# Tuning a minibinder against a DUF3019 protein

The starting design is a 77-residue minibinder that lays its third strand alongside a DUF3019 domain-containing protein from Saccharobesus litoralis.

Target: MSRSGFIVFLFMLVIKNASAANLSLKPRACSVDKHGQCNLDIVVVYQVKQPACLFVNDTQLTCTNNTELNQYTYSYNSDQPLVFSLVNQQSQPIVEVEFLRLQLSKFRRRQRNPWSLF

Starting binder: QNNFEFYLDSRLISFIEAYLKNDDGEEYNVTGILSVTLKEDDDGYYYEAALVYKDDNGEYNLEPLEFYADDYEGFLQ

In silico complex, binder last:
Amino acid sequence: MSRSGFIVFLFMLVIKNASAANLSLKPRACSVDKHGQCNLDIVVVYQVKQPACLFVNDTQLTCTNNTELNQYTYSYNSDQPLVFSLVNQQSQPIVEVEFLRLQLSKFRRRQRNPWSLF
Amino acid sequence: QNNFEFYLDSRLISFIEAYLKNDDGEEYNVTGILSVTLKEDDDGYYYEAALVYKDDNGEYNLEPLEFYADDYEGFLQ
């Protein structure tokens, strides 16, 4: 009886691992200016194993049916947070990647023997 | 604006999380490390890492962080 439950969970995990797509951003991040803005082109590199569409936030950018490595150049000139995603024909997200907007923080100097101070 | 690549070495990230907790008592939501450069002072070799973490406001911060190489080697033991 307990063995039937384990079989079901293992089957579901195997199915999920087989459906991965690739989505990467070049660059992955920007340092924001003092107005919180980034101004750059982001090359979105993606590959799918099923028909899918590339989105940024809620906006569809392009769709593809091929399994080749694809690129899309997105011109980013704002303070808007960006999440890129691949969405299948059932409107389900396959993978999401957040473009990172970085605020410069303080510099942290090295310390000698930090473990011994506690 | 700068173009970045991430280093996602789990051992280095774990060390940096421990290092930061030791330094200021805070747990950091580390996103990754953009660069690691080896340098030397009178006391030995040290690394300078460009740390990215998510703060309590949900914003990402870039923080240069230095640590001695033998402290990292000691952590890996």
């Amino acid at each position: 009886m307990s063995r039937s439950g384990f079989i079901v969970f293992l089957f579901m995990l195997v199915i999920k691992n087989a459906s991965a797509a690739n989505l990467s951003l070049k660059p992955r991040a920007c340092s924001v200016d003092k107005h919180g803005q980034c101004n750059l082109d982001i090359v979105v590199v993606y590959q799918v194993k099923q028909p899918a569409c590339l989105f940024v936030n809620d906006t569809q950018l392009t769709c593809t049916n091929n399994t080749e490595l694809n690129q899309y150049t997105y011109s980013y000139n704002s303070d808007q947070p960006l999440v890129f995603s691949l969405v299948n024909q059932q409107s389900q997200p396959i993978v999401e990647v957040e473009f990172l907007r970085l605020q410069l923080s303080k510099f942290r100097r090295r310390q000698r023997n930090p473990w011994s101070l506690f | 604006q700068n173009n970045f690549e991430f280093y996602l070495d789990s051992r280095l990230i774990s060390f940096i999380e421990a290092y930061l907790k030791n330094d200021d008592g805070e747990e950091y939501n580390v996103t990754g490390i953009l660069s690691v450069t080896l340098k030397e002072d009178d006391d030995g070799y040290y690394y300078e890492a460009a740390l990215v973490y998510k703060d309590d406001n949900g914003e990402y911060n870039l923080e240069p962080l230095e640590f001695y190489a033998d402290d990292y080697e000691g952590f890996l033991q």

Binder residues Y60, L62, P64 and E66 form backbone hydrogen bonds along target Q103 to R108. Acidic binder side chains meet target R108, R110 and R112, while the binder's opening loop rests near target A29.

Every structure here, and every call on whether binding rises, falls or holds, is computed rather than measured. Each step mutates the template, the best binder so far.

## Step 1

N3 grazes target P27, and L62 rests against target L102 and L104. Would N to Y at position 3 and L to D at position 62 hurt binding?

Result: Yes, they're predicted to hurt badly. No reliable pose emerges. Placing a charge against two leucines is a plausible cause, though neither mutation is tested alone.

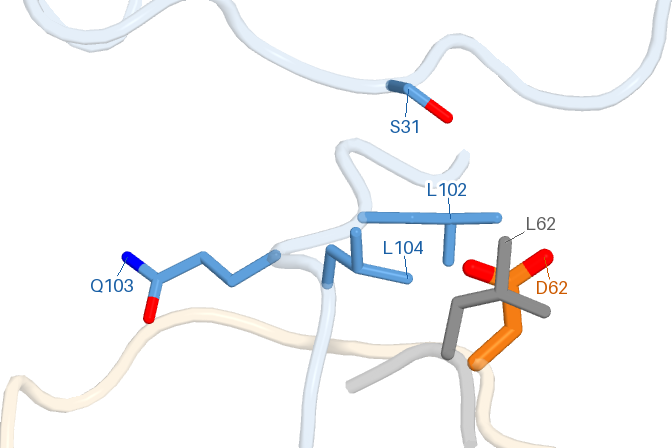
L to D at position 62, overlaid on the earlier pose near target L102 and L104, with the old side chain gray, the new orange and target residues blue. Each close-up shows one of several predicted models, with close polar atoms joined by dashes; the discussion ignores those that don't recur across predictions.

## Step 2

F6 touches target L100, E63 meets target K106 and R108, and Y68 lines target R110 to R112. How do F to L at position 6, E to D at position 63 and Y to F at position 68 change binding?

Result: They should leave it about as is, so the template stays. L6 mostly loses its contact, but D63 keeps the salt bridge to target R108 and F68 keeps its neighbours, suggesting the hydroxyl is dispensable.

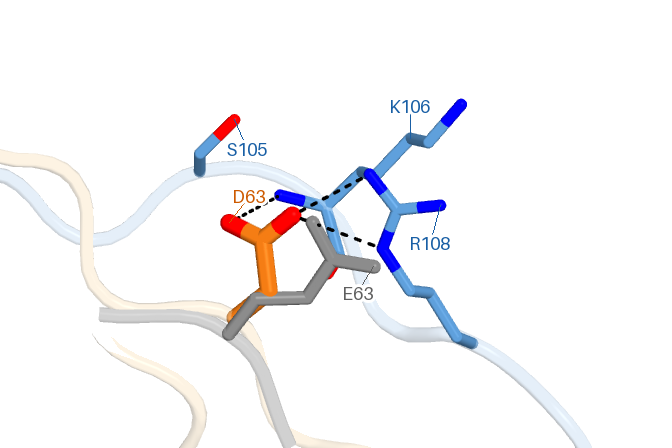
E to D at position 63, beside target S105, K106 and R108.

## Step 3

F15 touches target W115, while D23 and E66 form salt bridges with target R108 and R110, respectively. True or false: F to Q at position 15, D to F at position 23 and E to L at position 66 weaken binding?

Result: True, predicted binding is far weaker. The pose is uncertain, but removing acids that face arginines probably contributes.

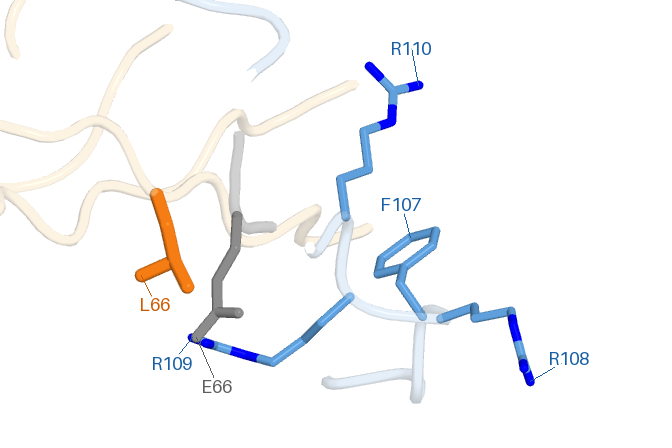
E to L at position 66, beside target F107 to R110.

## Step 4

A18 skims target W115, D41 pairs with target R110, and Y60 hydrogen-bonds to target E98. With A to Y at position 18, D to W at position 41 and Y to W at position 60, does the binder hold on differently?

Result: Yes, it is expected to lose much of its hold, and it finds no convincing placement. Three larger side chains may crowd the interface.

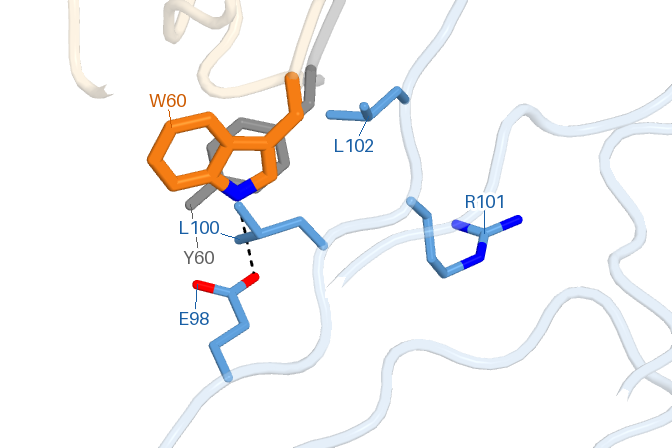
Y to W at position 60, near target E98 and L100.

## Step 5

L20 leans on target R108, and E66 pairs with target R110. What is the verdict on L to A at position 20 with E to R at position 66?

Result: Very unfavourable; predicted binding plunges, leaving no trustworthy pose. An arginine among the target's arginines likely turns attraction into repulsion.

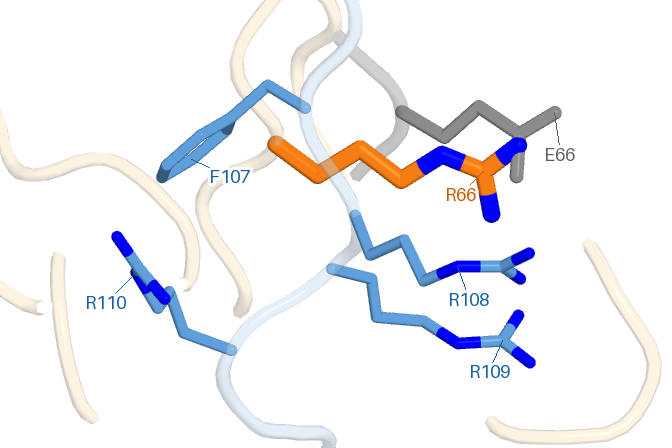
E to R at position 66, facing target F107 to R110.

## Step 6

N22 hydrogen-bonds to the backbone of target P114, and L62 sits against target L102 and L104. Would N to Q at position 22 and L to Y at position 62 hurt?

Result: Yes, they're predicted to hurt. The arrangement is unresolved, but tyrosine may be too bulky for the leucine's place.

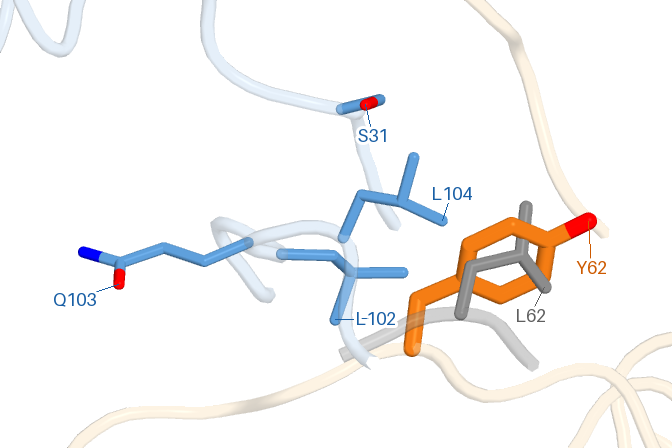
L to Y at position 62, near target L102 and L104.

## Step 7

N61 only brushes target Q103 and S105. How does N to F at position 61 change binding?

Result: It boosts predicted binding, and F61 joins the template. The pose shifts and the ring settles against both residues. Added contact surface and phenylalanine's greater liking for strands could each help.

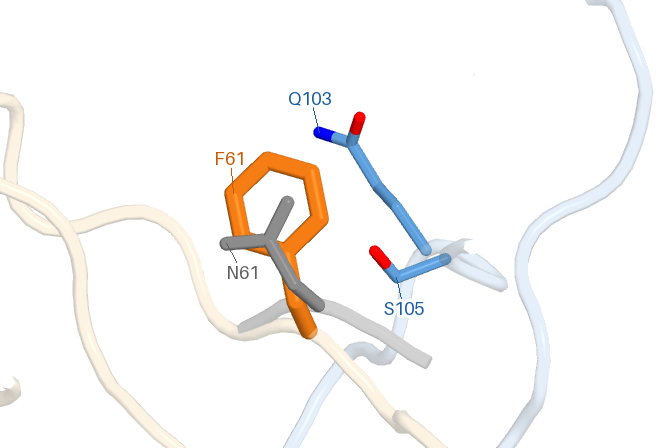
N to F at position 61, beside target Q103 and S105.

## Step 8

E5 has no lasting contact, L62 meets target L102 and L104, and E66 pairs with target R110. True or false: E to T at position 5, L to D at position 62 and E to A at position 66 weaken binding?

Result: True, computed binding drops steeply, with no dependable pose. The strand probably suffers from losing both a hydrophobic side chain and a salt bridge.

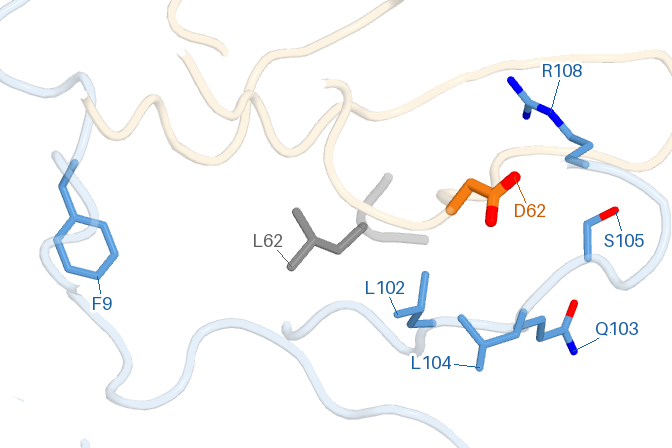
L to D at position 62, near target L102 to S105.

## Step 9

N3 now makes no consistent contact. If we swap N to S at position 3, does the binder hold on differently?

Result: Not really; the prediction is much as before, and the template keeps N3. Serine only grazes target K26 and P27, apparently too lightly to matter.

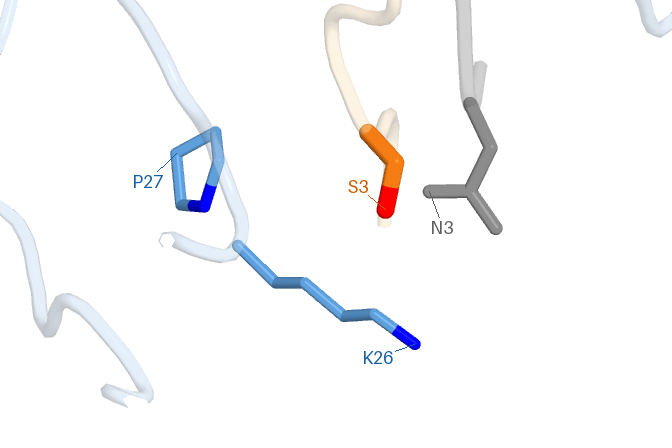
N to S at position 3 near target K26 and P27, with the old binder overlaid on the new pose.

## Step 10

F4 brushes target R28, F6 touches target L100, and P64 lies against target F107. What is the verdict on F to Y at position 4, F to L at position 6 and P to R at position 64?

Result: Favourable; predicted binding goes up, and all three enter the template. Y4 pairs backbones with target R28 and touches target A29, while L6 rests on target R28. R64 adds a backbone bond to target K106, using an amide hydrogen that proline lacks. Either region could explain the gain.

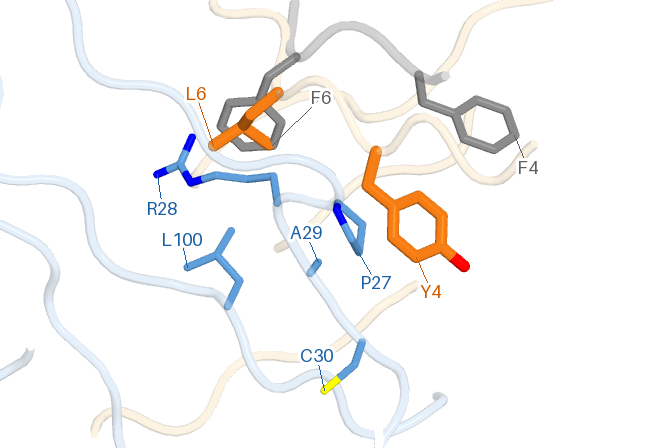
F to Y at position 4 and F to L at position 6 near target R28, A29 and L100, with the old binder overlaid on the new pose.

## Step 11

R64 pairs backbones with target K106 and R108. Would reverting R to P at position 64 hurt?

Result: No, no real effect is predicted, and the template keeps R64. Proline gives up the bond to target K106 at little cost, suggesting the previous gain comes mainly from the loop mutations.

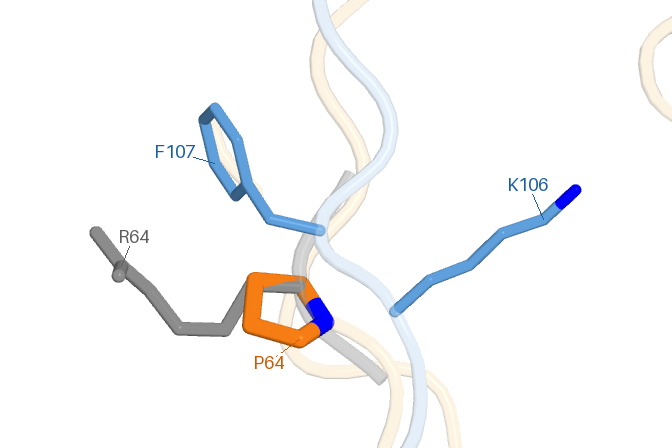
R to P at position 64, beside target K106 and F107.

## Step 12

F15 touches target W115, and E63 forms a salt bridge with target R108. How do F to Y at position 15 and E to K at position 63 change binding?

Result: They leave modelled binding roughly as is, and neither is kept. Y15 loses steady contact, while K63 hydrogen-bonds to target S105 and the backbone of target K106, perhaps offsetting the lost bridge.

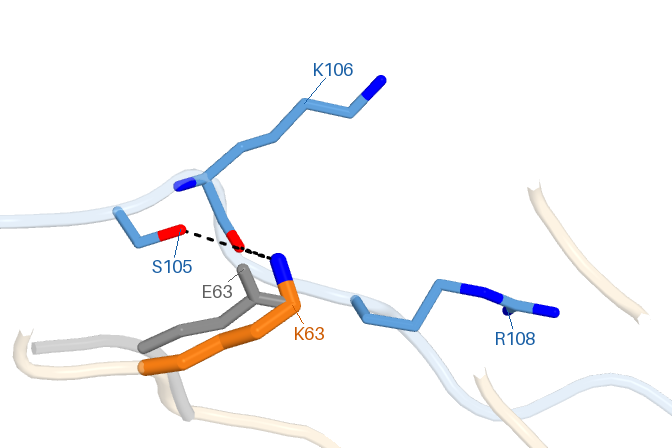
E to K at position 63, beside target S105, K106 and R108.

## Step 13

Y4 meets target R28 and A29, and L20 leans on target R108. True or false: Y to W at position 4 and L to D at position 20 weaken binding?

Result: True, it is predicted to weaken. W4 gains contact with target C30 and L102, and D20 pairs with target R108. However, D24 loses its bridge to that arginine and D23 its bond to target Q111, so the new acid may disrupt an existing network.

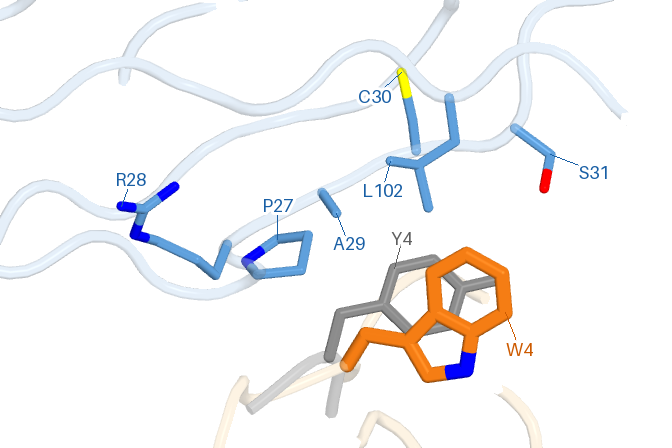
Y to W at position 4, near target P27 to S31 and L102.

## Step 14

L6 touches target R28, D24 pairs with target K106 and R108, and Y60 hydrogen-bonds to target E98. With L to K at position 6, D to N at position 24 and Y to L at position 60, does the hold change?

Result: Yes, the modelled hold loosens. K6 has no stable partner, N24 loses the salt bridges, and L60 trades target E98 and L100 for L102. Any of these losses might be responsible.

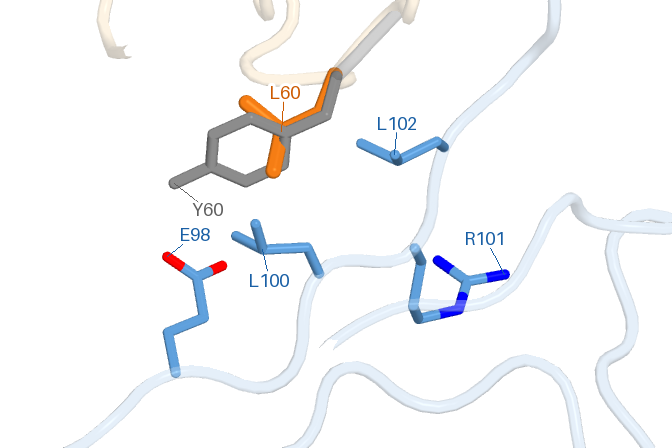
Y to L at position 60, near target E98, L100 and L102.

## Step 15

L62 sits against target L102 and L104, and F67 skims target R110. What is the verdict on L to F at position 62 with F to I at position 67?

Result: Strongly unfavourable; computed binding falls sharply. Both new residues keep the same partners, so the contacts don't explain the drop.

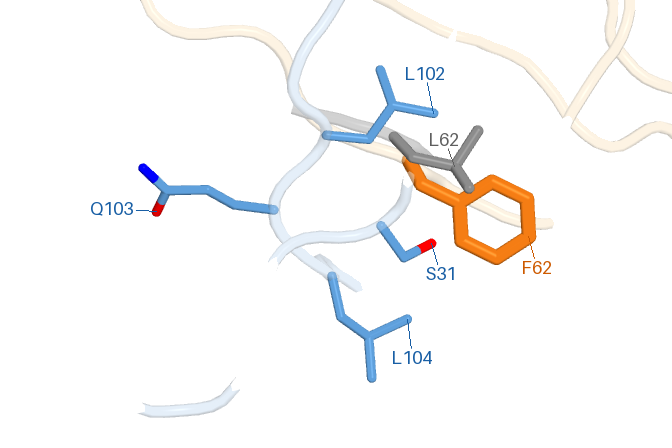
L to F at position 62, near target L102 and L104.

## Step 16

L20 touches target R108, E59 hydrogen-bonds to target Q103, and R64 runs along target K106 to R108. Would L to F at position 20, E to Y at position 59 and R to M at position 64 hurt?

Result: Yes, they're predicted to hurt. M64 preserves its contacts, but Y59 loses the hydrogen bond and F20 moves to target R110 in a shifted pose. D23 and D24 lose the same bonds as in step 13, a possible shared cause.

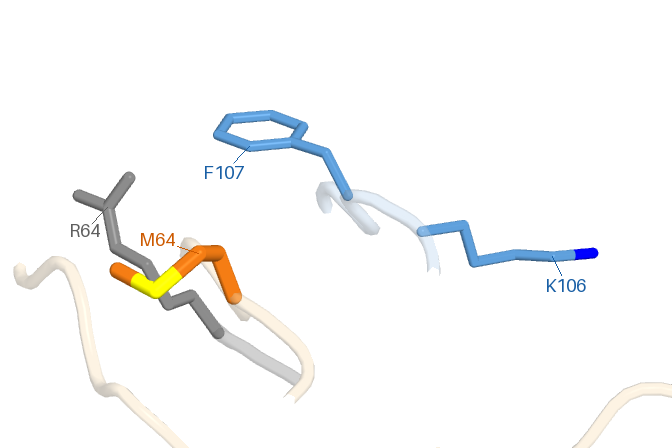
R to M at position 64, beside target K106 and F107.

## Step 17

N3 lacks a steady partner, while N22 bonds to the backbone of target P114 and touches target W115. How do N to S at position 3 and N to K at position 22 change binding?

Result: They boost predicted binding greatly, and both join the template. S3 meets target P27, and K22 lies against target W115 and L117. N2 and Y4 gain backbone bonds to target S31 and A29, respectively. Serine made little difference in step 9, so any benefit from it may depend on the since-altered loop.

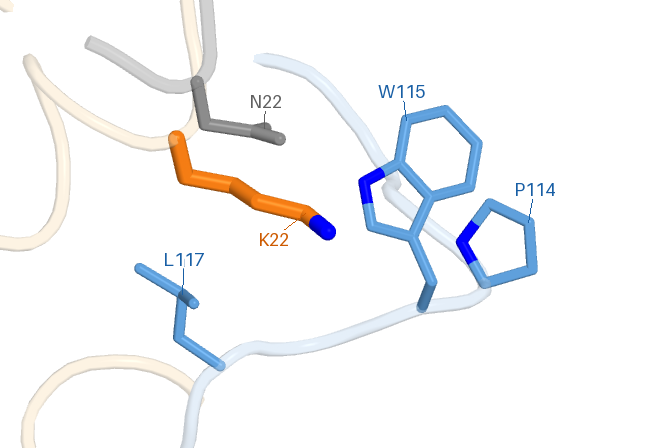
N to K at position 22, near target P114, W115 and L117.

## Step 18

K22 rests on target W115 and L117, and L34 grazes target L102. True or false: K to N at position 22 and L to A at position 34 weaken binding?

Result: False; predicted binding barely shifts, and the template stands. N22 regains its bond to target P114, while A34 makes no lasting contact. This hints that S3 matters more than K22 in the previous gain.

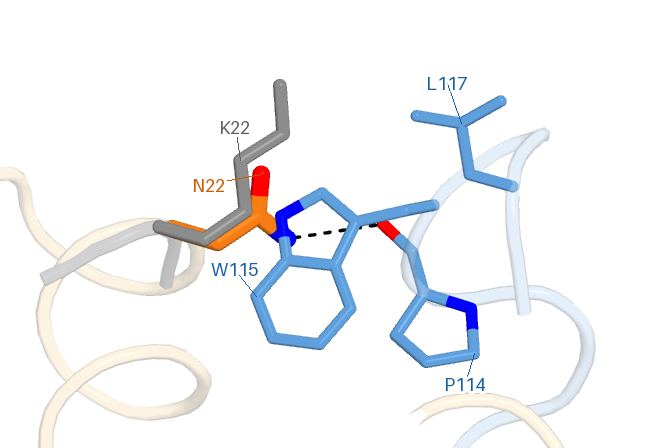
K to N at position 22, near target P114, W115 and L117.

## Step 19

Y46 and E66 both engage target R110, and L65 touches target R108. With Y to H at position 46, L to A at position 65 and E to V at position 66, does the hold change?

Result: Yes, it is expected to be far weaker, and no credible pose remains. Stripping packing and charge from around the arginines is the likely reason.

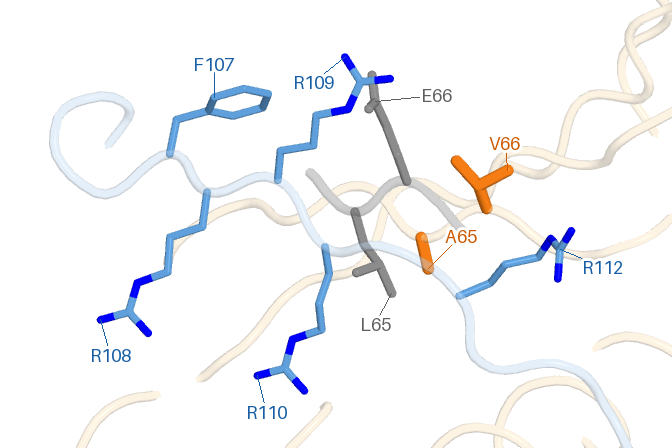
E to V at position 66 and L to A at position 65, near target F107 to R110 and R112.

## What this target wants

The best design comes from step 17 and carries S3, Y4, L6, K22, F61 and R64. It is predicted to bind far better than the start, with a confidently modelled interface.

Final binder: QNSYELYLDSRLISFIEAYLKKDDGEEYNVTGILSVTLKEDDDGYYYEAALVYKDDNGEYFLERLEFYADDYEGFLQ

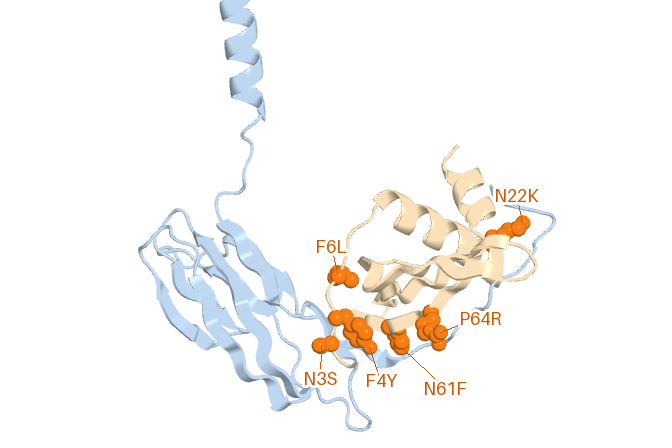
The final complex, with the target pale blue, the binder pale orange and side chains that differ from the start as orange spheres.

The predictions favour a binder strand paired along target Q103 to R108, with tyrosine at position 60, phenylalanine at 61, leucine at 62 and glutamate at 66. Only F61 shows its benefit as a lone mutation. They also favour an opening loop with S3, Y4 and L6 lying along target P27 to S31, and acids at binder positions 23, 24 and 41 facing target R108 and R110.

Binder positions 22, 63 and 64 appear more tolerant. The changes to avoid are charged or aromatic residues at 62, loss of the acid at 66, and replacement of L20 or Y60. Every such variant lowers predicted binding, although each carries other mutations too.